# Mutating a minibinder against a bacterial histidine phosphatase family protein

The target was a histidine phosphatase family protein from bacteria, or possibly one domain of it.

Target sequence: MYRGFARTALRLTILTAALVSGLAAAAGLDGRELVKALRAGGYNIYFRHAQTDWSRGDDIRDESDIPSCDGSRVRQLSDEGRMTAAAIGSAIRELRIPVVRILASPYCRTMETARQMELGEVESTEDLMNLRSASFVGGRDAVIARARKLLASRPPAAGNAIYVAHGNVARHATPVYPGEAEGVVFHPDGRGGFDLVARITPPEWARLADGFAR

Starting binder sequence: MLVLRIPRDGPSRAELEAALRDVRVDPRVPLGRHRAVFLAAARALLRAVPPGIVSRIRAIRLYPQRDDLGRPAYQVEATFRDGRVVFVTEEAR

A model of the two together, with the target as the first chain:
């Protein structure tokens, strides 16, 4: 019997509840059941890059600027962001969640987020490019389509894939608009799409590890 | 993230709107200058959820974040008792 207190509101992305009736089969997991599922593998975990220094935006004039780690030109991780990424990686290792593929957008902040997790080799991919730079790599619709294809693909056997990219890619390719360092768990549905399984905020990784890391 | 859990009886739309006004004063929600964006997202969701299923909402989650330009954005999620979810995102203008 649930006793809650009603407050509040929601998201429309649009798909009305009737339109999302297809989520009923595997809508969400949390706590112990989420950890068991991730340990078994078969999930795509999408991260928005970790916290950045918002005092500087992106001054990208051509494609060669995209991987730049020059904080005077391209927004970079903050010290908090580096610590958060490392803590997420530590929790994933403590939980014994298998990671068998790590892809990141070519931006320094997304590559560095993935590297700071210390979960294996990180490969750069344009399929996760920030939509503000999509014109360099086929346009916004092409990036959205390629990102959806990645999330709909089954990761290699016995493990999970990690994707590290941007808020705007997730906002347009998925129902979720993640915050910095937020992880979003998707499961390929076998029909060219995917289901949303969970959203895991940075502090929630530590709580999962504290509760279930045996 | 904020989580508002809803009684088993489920609320009417009017009850959700009233609870929405209460959330904006909750001291645990650091809304400050972001409150207008949050309320816009919340109201957009209530308009988008068909009236016949409002009572099936089990939980409402609030995800404050920043867009690519650092401006406040909010995603609000309704979870239904059958496991379905609906999201609304609102960004500052």
């Amino acid at each position: 019997m649930y006793r809650g207190f009603a407050r509040t509101a929601l998201r429309l992305t649009i798909l009305t509840a009737a339109l999302v009736s297809g989520l009923a089969a595997a809508a969400g997991l949390d706590g112990r059941e989420l950890v068991k599922a991730l340990r078994a593998g078969g999930y795509n975990i999408y991260f928005r890059h970790a916290q950045t220094d918002w005092s500087r935006g992106d001054d990208i004039r051509d494609e060669s600027d995209i991987p730049s780690c020059d904080g005077s030109r391209v927004r970079q991780l903050s010290d908090e962001g580096r610590m958060t990424a490392a803590a997420i990686g530590s929790a994933i290792r403590e939980l014994r969640i298998p990671v068998v593929r790590i892809l990141a957008s070519p931006y320094c902040r997304t590559m560095e987020t993935a590297r700071q997790m210390e979960l294996g080799e990180v490969e750069s991919t344009e399929d996760l490019m920030n939509l503000r730079s999509a014109s360099f790599v086929g346009g916004r619709d092409a990036v959205i389509a390629r990102a959806r294809k990645l999330l709909a693909s089954r990761p290699p056997a016995a493990g999970n894939a990690i994707y590290v990219a941007h808020g705007n890619v997730a906002r347009h390719a998925t129902p979720v608009y993640p915050g910095e360092a937020e992880g979003v768990v998707f499961h390929p549905d076998g029909r060219g799409g995917f289901d949303l399984v969970a959203r895991i905020t940075p502090p929630e990784w530590a709580r999962l590890a504290d509760g279930f890391a045996r | 993230m904020l989580v508002l859990r809803i009684p088993r009886d489920g609320p009417s739309r009017a009850e959700l709107e009233a609870a929405l006004r209460d959330v904006r004063v909750d001291p645990r929600v650091p809304l400050g200058r972001h409150r207008a964006v949050f309320l816009a997202a919340a109201r957009a969701l209530l308009r988008a959820v068909p009236p016949g299923i409002v009572s099936r909402i089990r939980a409402i989650r609030l995800y404050p974040q920043r867009d690519d330009l650092g401006r406040p954005a909010y995603q609000v999620e309704a979870t239904f008792r059958d496991g379905r979810v609906v999201f609304v995102t609102e960004e500052a203008r």

All structures, and every gain, loss or lack of change described here, were computational estimates rather than measurements.

## Trial 1: Thr89Trp

Binder Thr89, on strand 4, rested against target Tyr177. Under Thr89Trp, the predicted interface became weaker, so the starting design remained the running best. The tryptophan only grazed target Leu10, Arg11 and Thr13, the binder shifted, and its Glu91 lost a salt bridge to target Arg171. The indole was probably too bulky for this site.

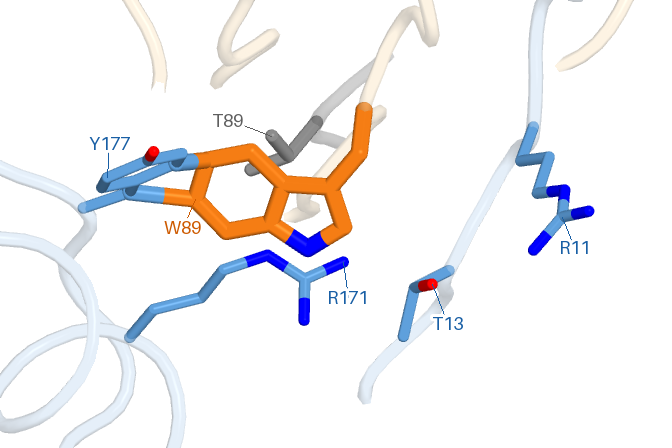
Thr89Trp, with the old side chain gray, the new one orange, and target Arg11, Thr13, Arg171 and Tyr177 blue. Here and below, any dashes link polar atoms that lie close in one sampled model; the discussion ignores those that don't recur across predictions.

## Trial 2: Asp67Ala

Binder Asp67, on strand 2, lightly touched target Arg48, Trp54 and Tyr177. When the binder carried Asp67Ala, its predicted affinity fell sharply. No reliable pose emerged. Such light contacts hardly explained the loss, although a negative charge near Arg48 may have mattered.

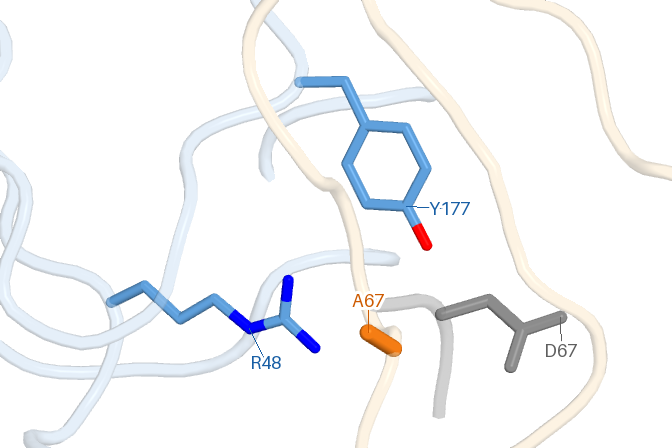
Asp67Ala laid onto the earlier pose, beside target Arg48 and Tyr177.

## Trial 3: Tyr63Glu

Binder Tyr63, on strand 2, lay against target Arg199. Tyr63Glu made for a far worse binder in the prediction, with no dependable placement. Although glutamate can pair with arginine, this site apparently favored a flat ring.

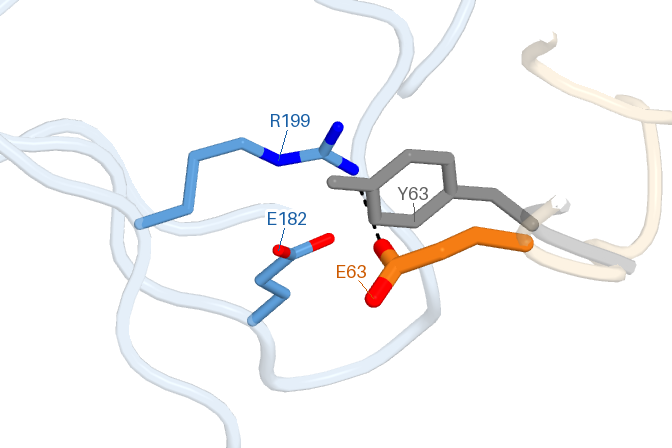
Tyr63Glu with target Glu182 and Arg199.

## Trial 4: Gln65His

Binder Gln65, on strand 2, pressed against target Tyr177 and Gly179 and hydrogen-bonded to their backbone. The Gln65His variant was predicted to bind far less strongly, and its position was uncertain. A rigid imidazole probably could not reproduce the bonding geometry of the flexible amide.

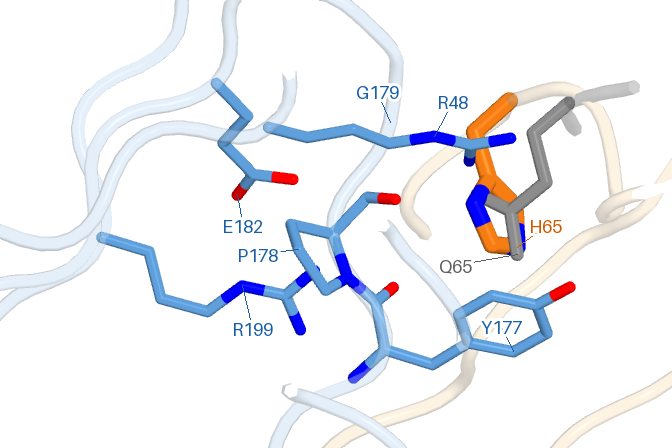
Gln65His with target Tyr177, Pro178 and Gly179.

## Trial 5: Asp68Tyr

From a binder loop, Asp68 formed a salt bridge with target Arg48, contacted Arg132, and hydrogen-bonded to Asn168 and, through its own backbone, to Arg75. Under Asp68Tyr, the modelled interface became much weaker, without a credible pose. A large neutral ring presumably suited this basic patch poorly.

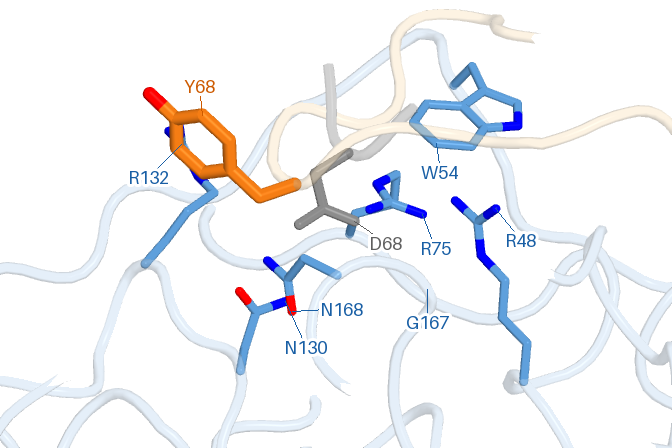
Asp68Tyr laid onto the earlier pose, among target Arg48, Arg75, Arg132 and Asn168.

## Trial 6: Ile60Asn and Phe87Asp

Binder Ile60, on strand 2, had no lasting target contact, while Phe87, on strand 4, nestled against target Pro175, Leu196 and Arg199. When the binder carried Ile60Asn and Phe87Asp, its computed affinity fell steeply, and it could not be placed reliably. Aspartate may have spoiled a largely nonpolar contact, or asparagine may have unsettled the fold; the trial did not separate them.

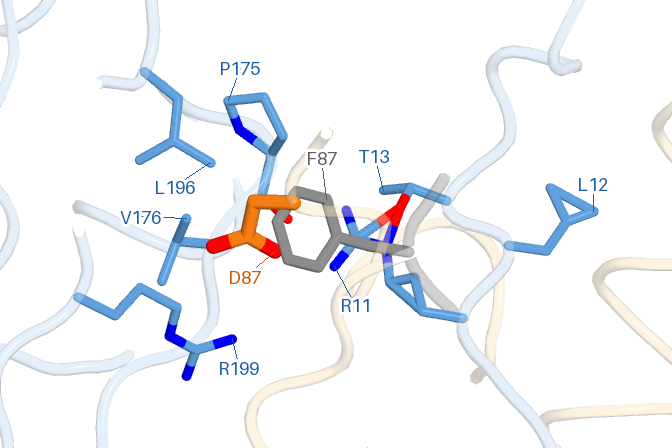
Phe87Asp laid onto the earlier pose, near target Pro175, Leu196 and Arg199.

## Trial 7: Arg66Leu and Gly83Trp

Binder Arg66, on strand 2, leaned on target Trp54, and its backbone hydrogen-bonded to target Arg48. Binder Gly83, on strand 4, had no consistent target partner. Together, Arg66Leu and Gly83Trp made for a much worse predicted binder, with no trustworthy pose. Either losing an arginine–aromatic contact or replacing a flexible glycine could have been responsible.

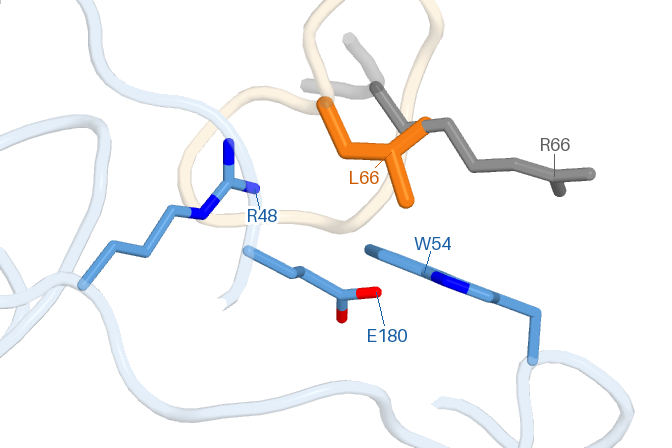
Arg66Leu laid onto the earlier pose, beside target Arg48 and Trp54.

## Trial 8: Asp68Leu

Binder Asp68 still engaged target Arg48, Arg75, Arg132 and Asn168. The Asp68Leu variant was expected to bind far less strongly, and its pose was unresolved. Leucine is closer to aspartate in size than tyrosine is, which suggested that lost charge and hydrogen bonding mattered beyond bulk.

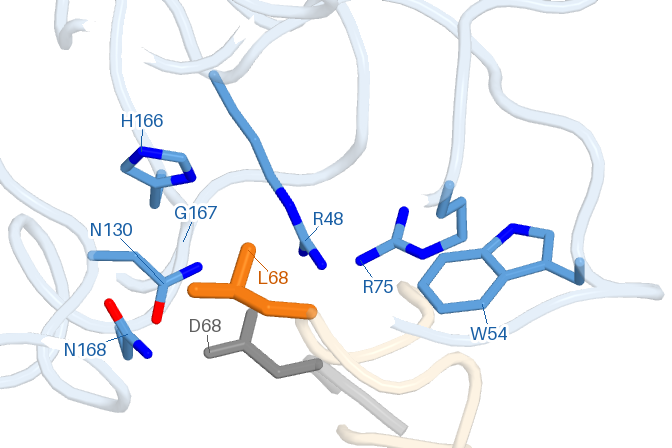
Asp68Leu laid onto the earlier pose, among target Arg48, Arg75 and Asn168.

## Trial 9: Val86Ala

Binder Val86, on strand 4, made no persistent target contact. Under Val86Ala, the predicted interface became stronger, and this variant became the running best. Alanine merely brushed target Ile14, but the pose shifted, bringing binder Tyr74 and Glu90 against target Tyr2 and Thr8, respectively. The smaller side chain may have made room for the target's N-terminal segment.

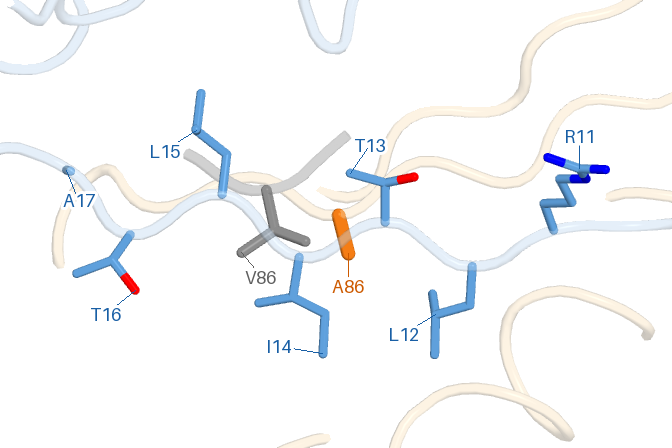
Val86Ala with target residues Arg11 through Ala17.

## Trial 10: Met1Trp

Met1, at the binder's N-terminus, skimmed target Glu204. With Met1Trp added to the running best, predicted affinity fell. Tryptophan found no stable partner, and in the shifted pose binder Gln65 and Tyr74 lost their packing against target Tyr177 and Tyr2. The harm therefore seemed indirect.

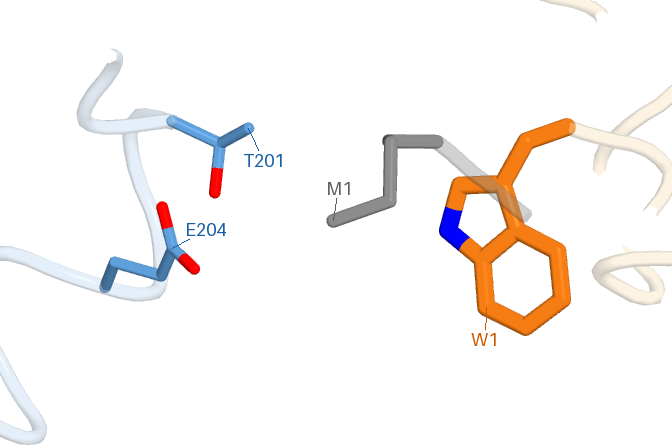
Met1Trp with target Thr201 and Glu204.

## Trial 11: Asp68Glu

In the running best, binder Asp68 formed salt bridges with target Arg75 and Arg132, hydrogen-bonded to Asn130 and sat near the like-charged Asp58. Asp68Glu made for a worse binder in the model. Glutamate paired with target Arg48 and Arg75 and reached the backbone of Gly167 and Asn168, but the binder moved. Keeping the charge apparently preserved docking, while the extra length may have compromised the fit.

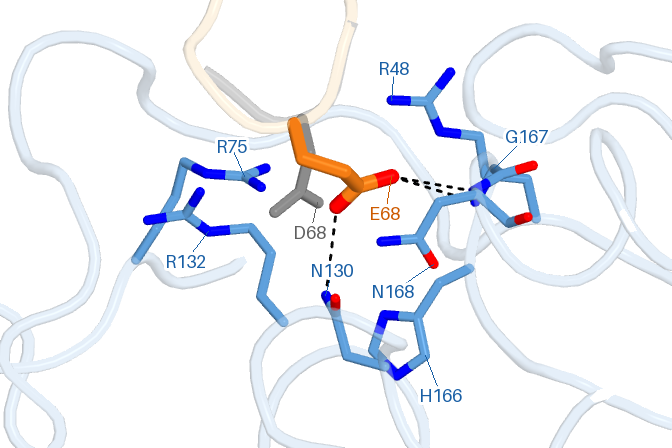
Asp68Glu among target Arg48, Arg75, Asn130, Arg132 and Asn168.

## Trial 12: Val88Gln

Binder Val88, on strand 4, sat against target Leu10 and Leu12. The Val88Gln variant was predicted to bind about as strongly as the running best and was not kept. The pose shifted and glutamine held no lasting contact, suggesting that this nonpolar packing was dispensable.

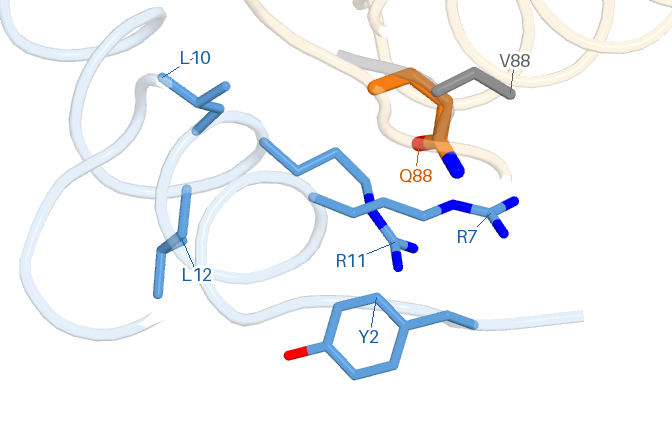
Val88Gln with target Leu10, Arg11 and Leu12.

## Trial 13: Phe87Val

Binder Phe87 covered target Pro175 and Leu196. Under Phe87Val, the computed interface became far weaker, leaving no convincing pose. Valine is also nonpolar, so the ring's size and reach were probably needed.

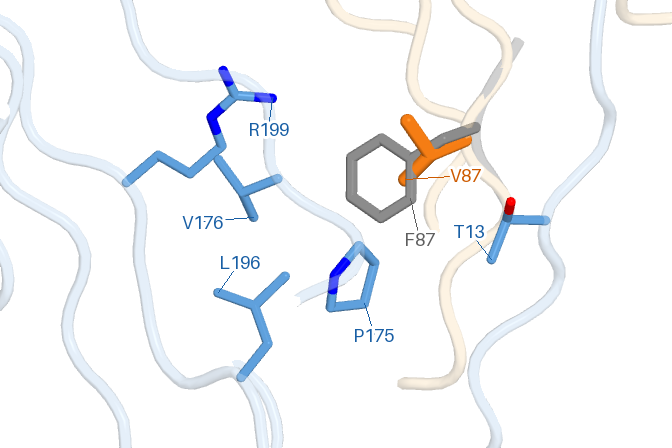
Phe87Val laid onto the earlier pose, near target Pro175, Val176 and Leu196.

## Trial 14: Arg93Trp

Arg93, the binder's last residue, touched target Ala9 and lay near the like-charged Arg11. When the binder carried Arg93Trp, its predicted affinity dropped greatly. Tryptophan met target Arg3, while binder Tyr74 and Glu90 lost target Tyr2 and Thr8. Those losses may have outweighed any relief from charge repulsion.

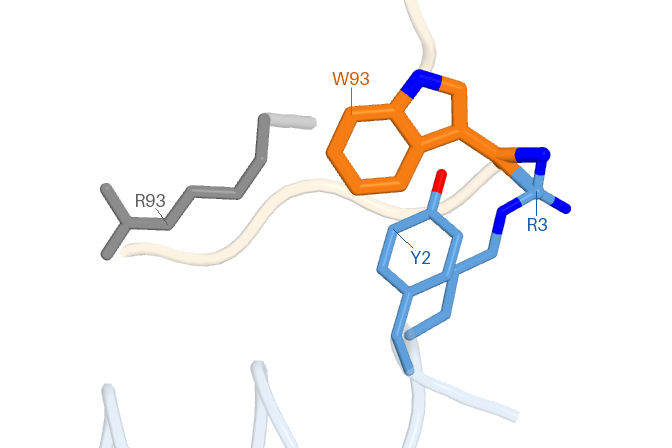
Arg93Trp near target Tyr2 and Arg3, with the old binder laid onto the new pose.

## Trial 15: Leu69Gln

Binder Leu69, in a loop, lay along target Arg132. Leu69Gln made for a far worse predicted binder, with no dependable docking. Polar glutamine was perhaps a poor partner for the arginine's aliphatic stem.

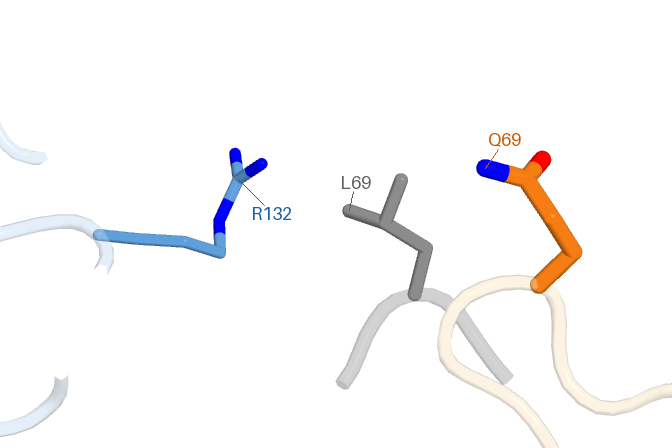
Leu69Gln laid onto the earlier pose, beside target Arg132.

## Trial 16: Ala41Met

Binder Ala41, on helix 2, scarcely reached target Phe5. The Ala41Met variant was predicted to bind more strongly, and the mutation joined Val86Ala in the running best. Methionine settled against Phe5, probably because its longer, flexible, nonpolar chain spanned the gap.

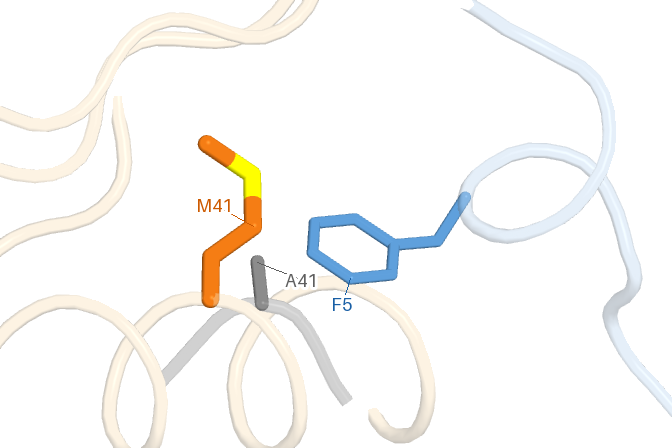
Ala41Met with target Phe5.

## Trial 17: Thr89Tyr

Binder Thr89 now rested on target Arg171. Under Thr89Tyr, the modelled interface became much weaker. Tyrosine only grazed target Arg11, and as the binder shifted, its Met41 left target Phe5 and its Asp68 lost the backbone hydrogen bond to target Arg75. As with tryptophan, a large ring seemed not to fit.

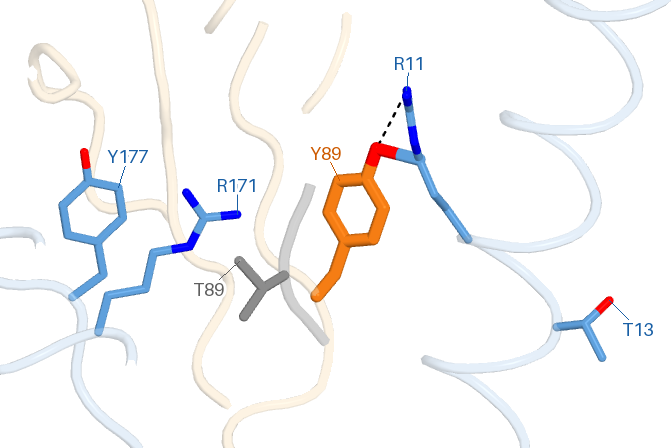
Thr89Tyr with target Arg11, Thr13, Arg171 and Tyr177.

## Trial 18: Ala48Thr and Ala92Ser

Binder Ala48, on helix 2, contacted target Leu12 and Ile14, while Ala92, in the binder's terminal loop, had no regular partner. When the binder carried Ala48Thr and Ala92Ser, its predicted affinity rose, and both entered the running best. Threonine met target Ala17, and serine brushed target Arg11. In the shifted pose, binder Phe87 gained a backbone-to-backbone hydrogen bond with target Ala18, although Met41 lost target Phe5. Strand pairing may have supplied the gain, but neither mutation could be credited alone.

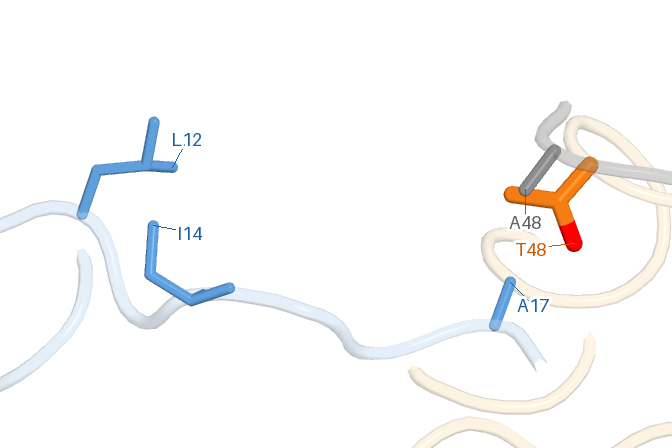
Ala48Thr with target Leu12, Ile14 and Ala17.

## The resulting design and the target's preferences

The best design overall carried Ala41Met, Ala48Thr, Val86Ala and Ala92Ser. It was predicted to bind far better than the starting design, with a confidently modelled interface.

Final binder sequence: MLVLRIPRDGPSRAELEAALRDVRVDPRVPLGRHRAVFLAMARALLRTVPPGIVSRIRAIRLYPQRDDLGRPAYQVEATFRDGRVAFVTEESR

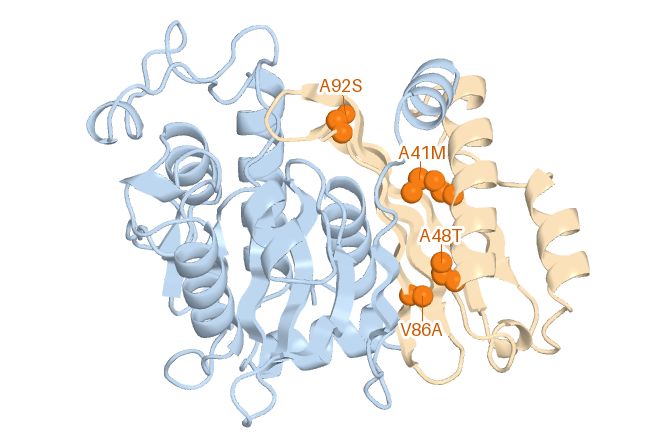
The final complex, with the target pale blue, the binder pale orange and the mutated side chains as orange spheres.

The predictions favored a short acidic side chain at binder position 68, which in the final design paired with target Arg75, Arg109 and Arg132, and a nonpolar Leu69 against Arg132. They also favored aromatic rings at binder position 63, against target Arg199, and position 87, against target Pro175, Val176 and Leu196. The amides of binder Gln65 and the untested Gln75 hydrogen-bonded to the target backbone around Tyr177, while compact Thr89 suited target Arg171. Binder Asp67 and Arg93 were worth keeping, as was possibly Arg66.

Predicted gains came with a small residue at position 86, methionine at 41 and the Thr48–Ser92 pair, all near the target's N-terminal segment, where contacts varied from pose to pose. The predictions disfavored neutralizing or lengthening Asp68, making position 69 polar, putting histidine at 65, removing the rings at 63 or 87, and adding bulky aromatics at 1, 89 or 93.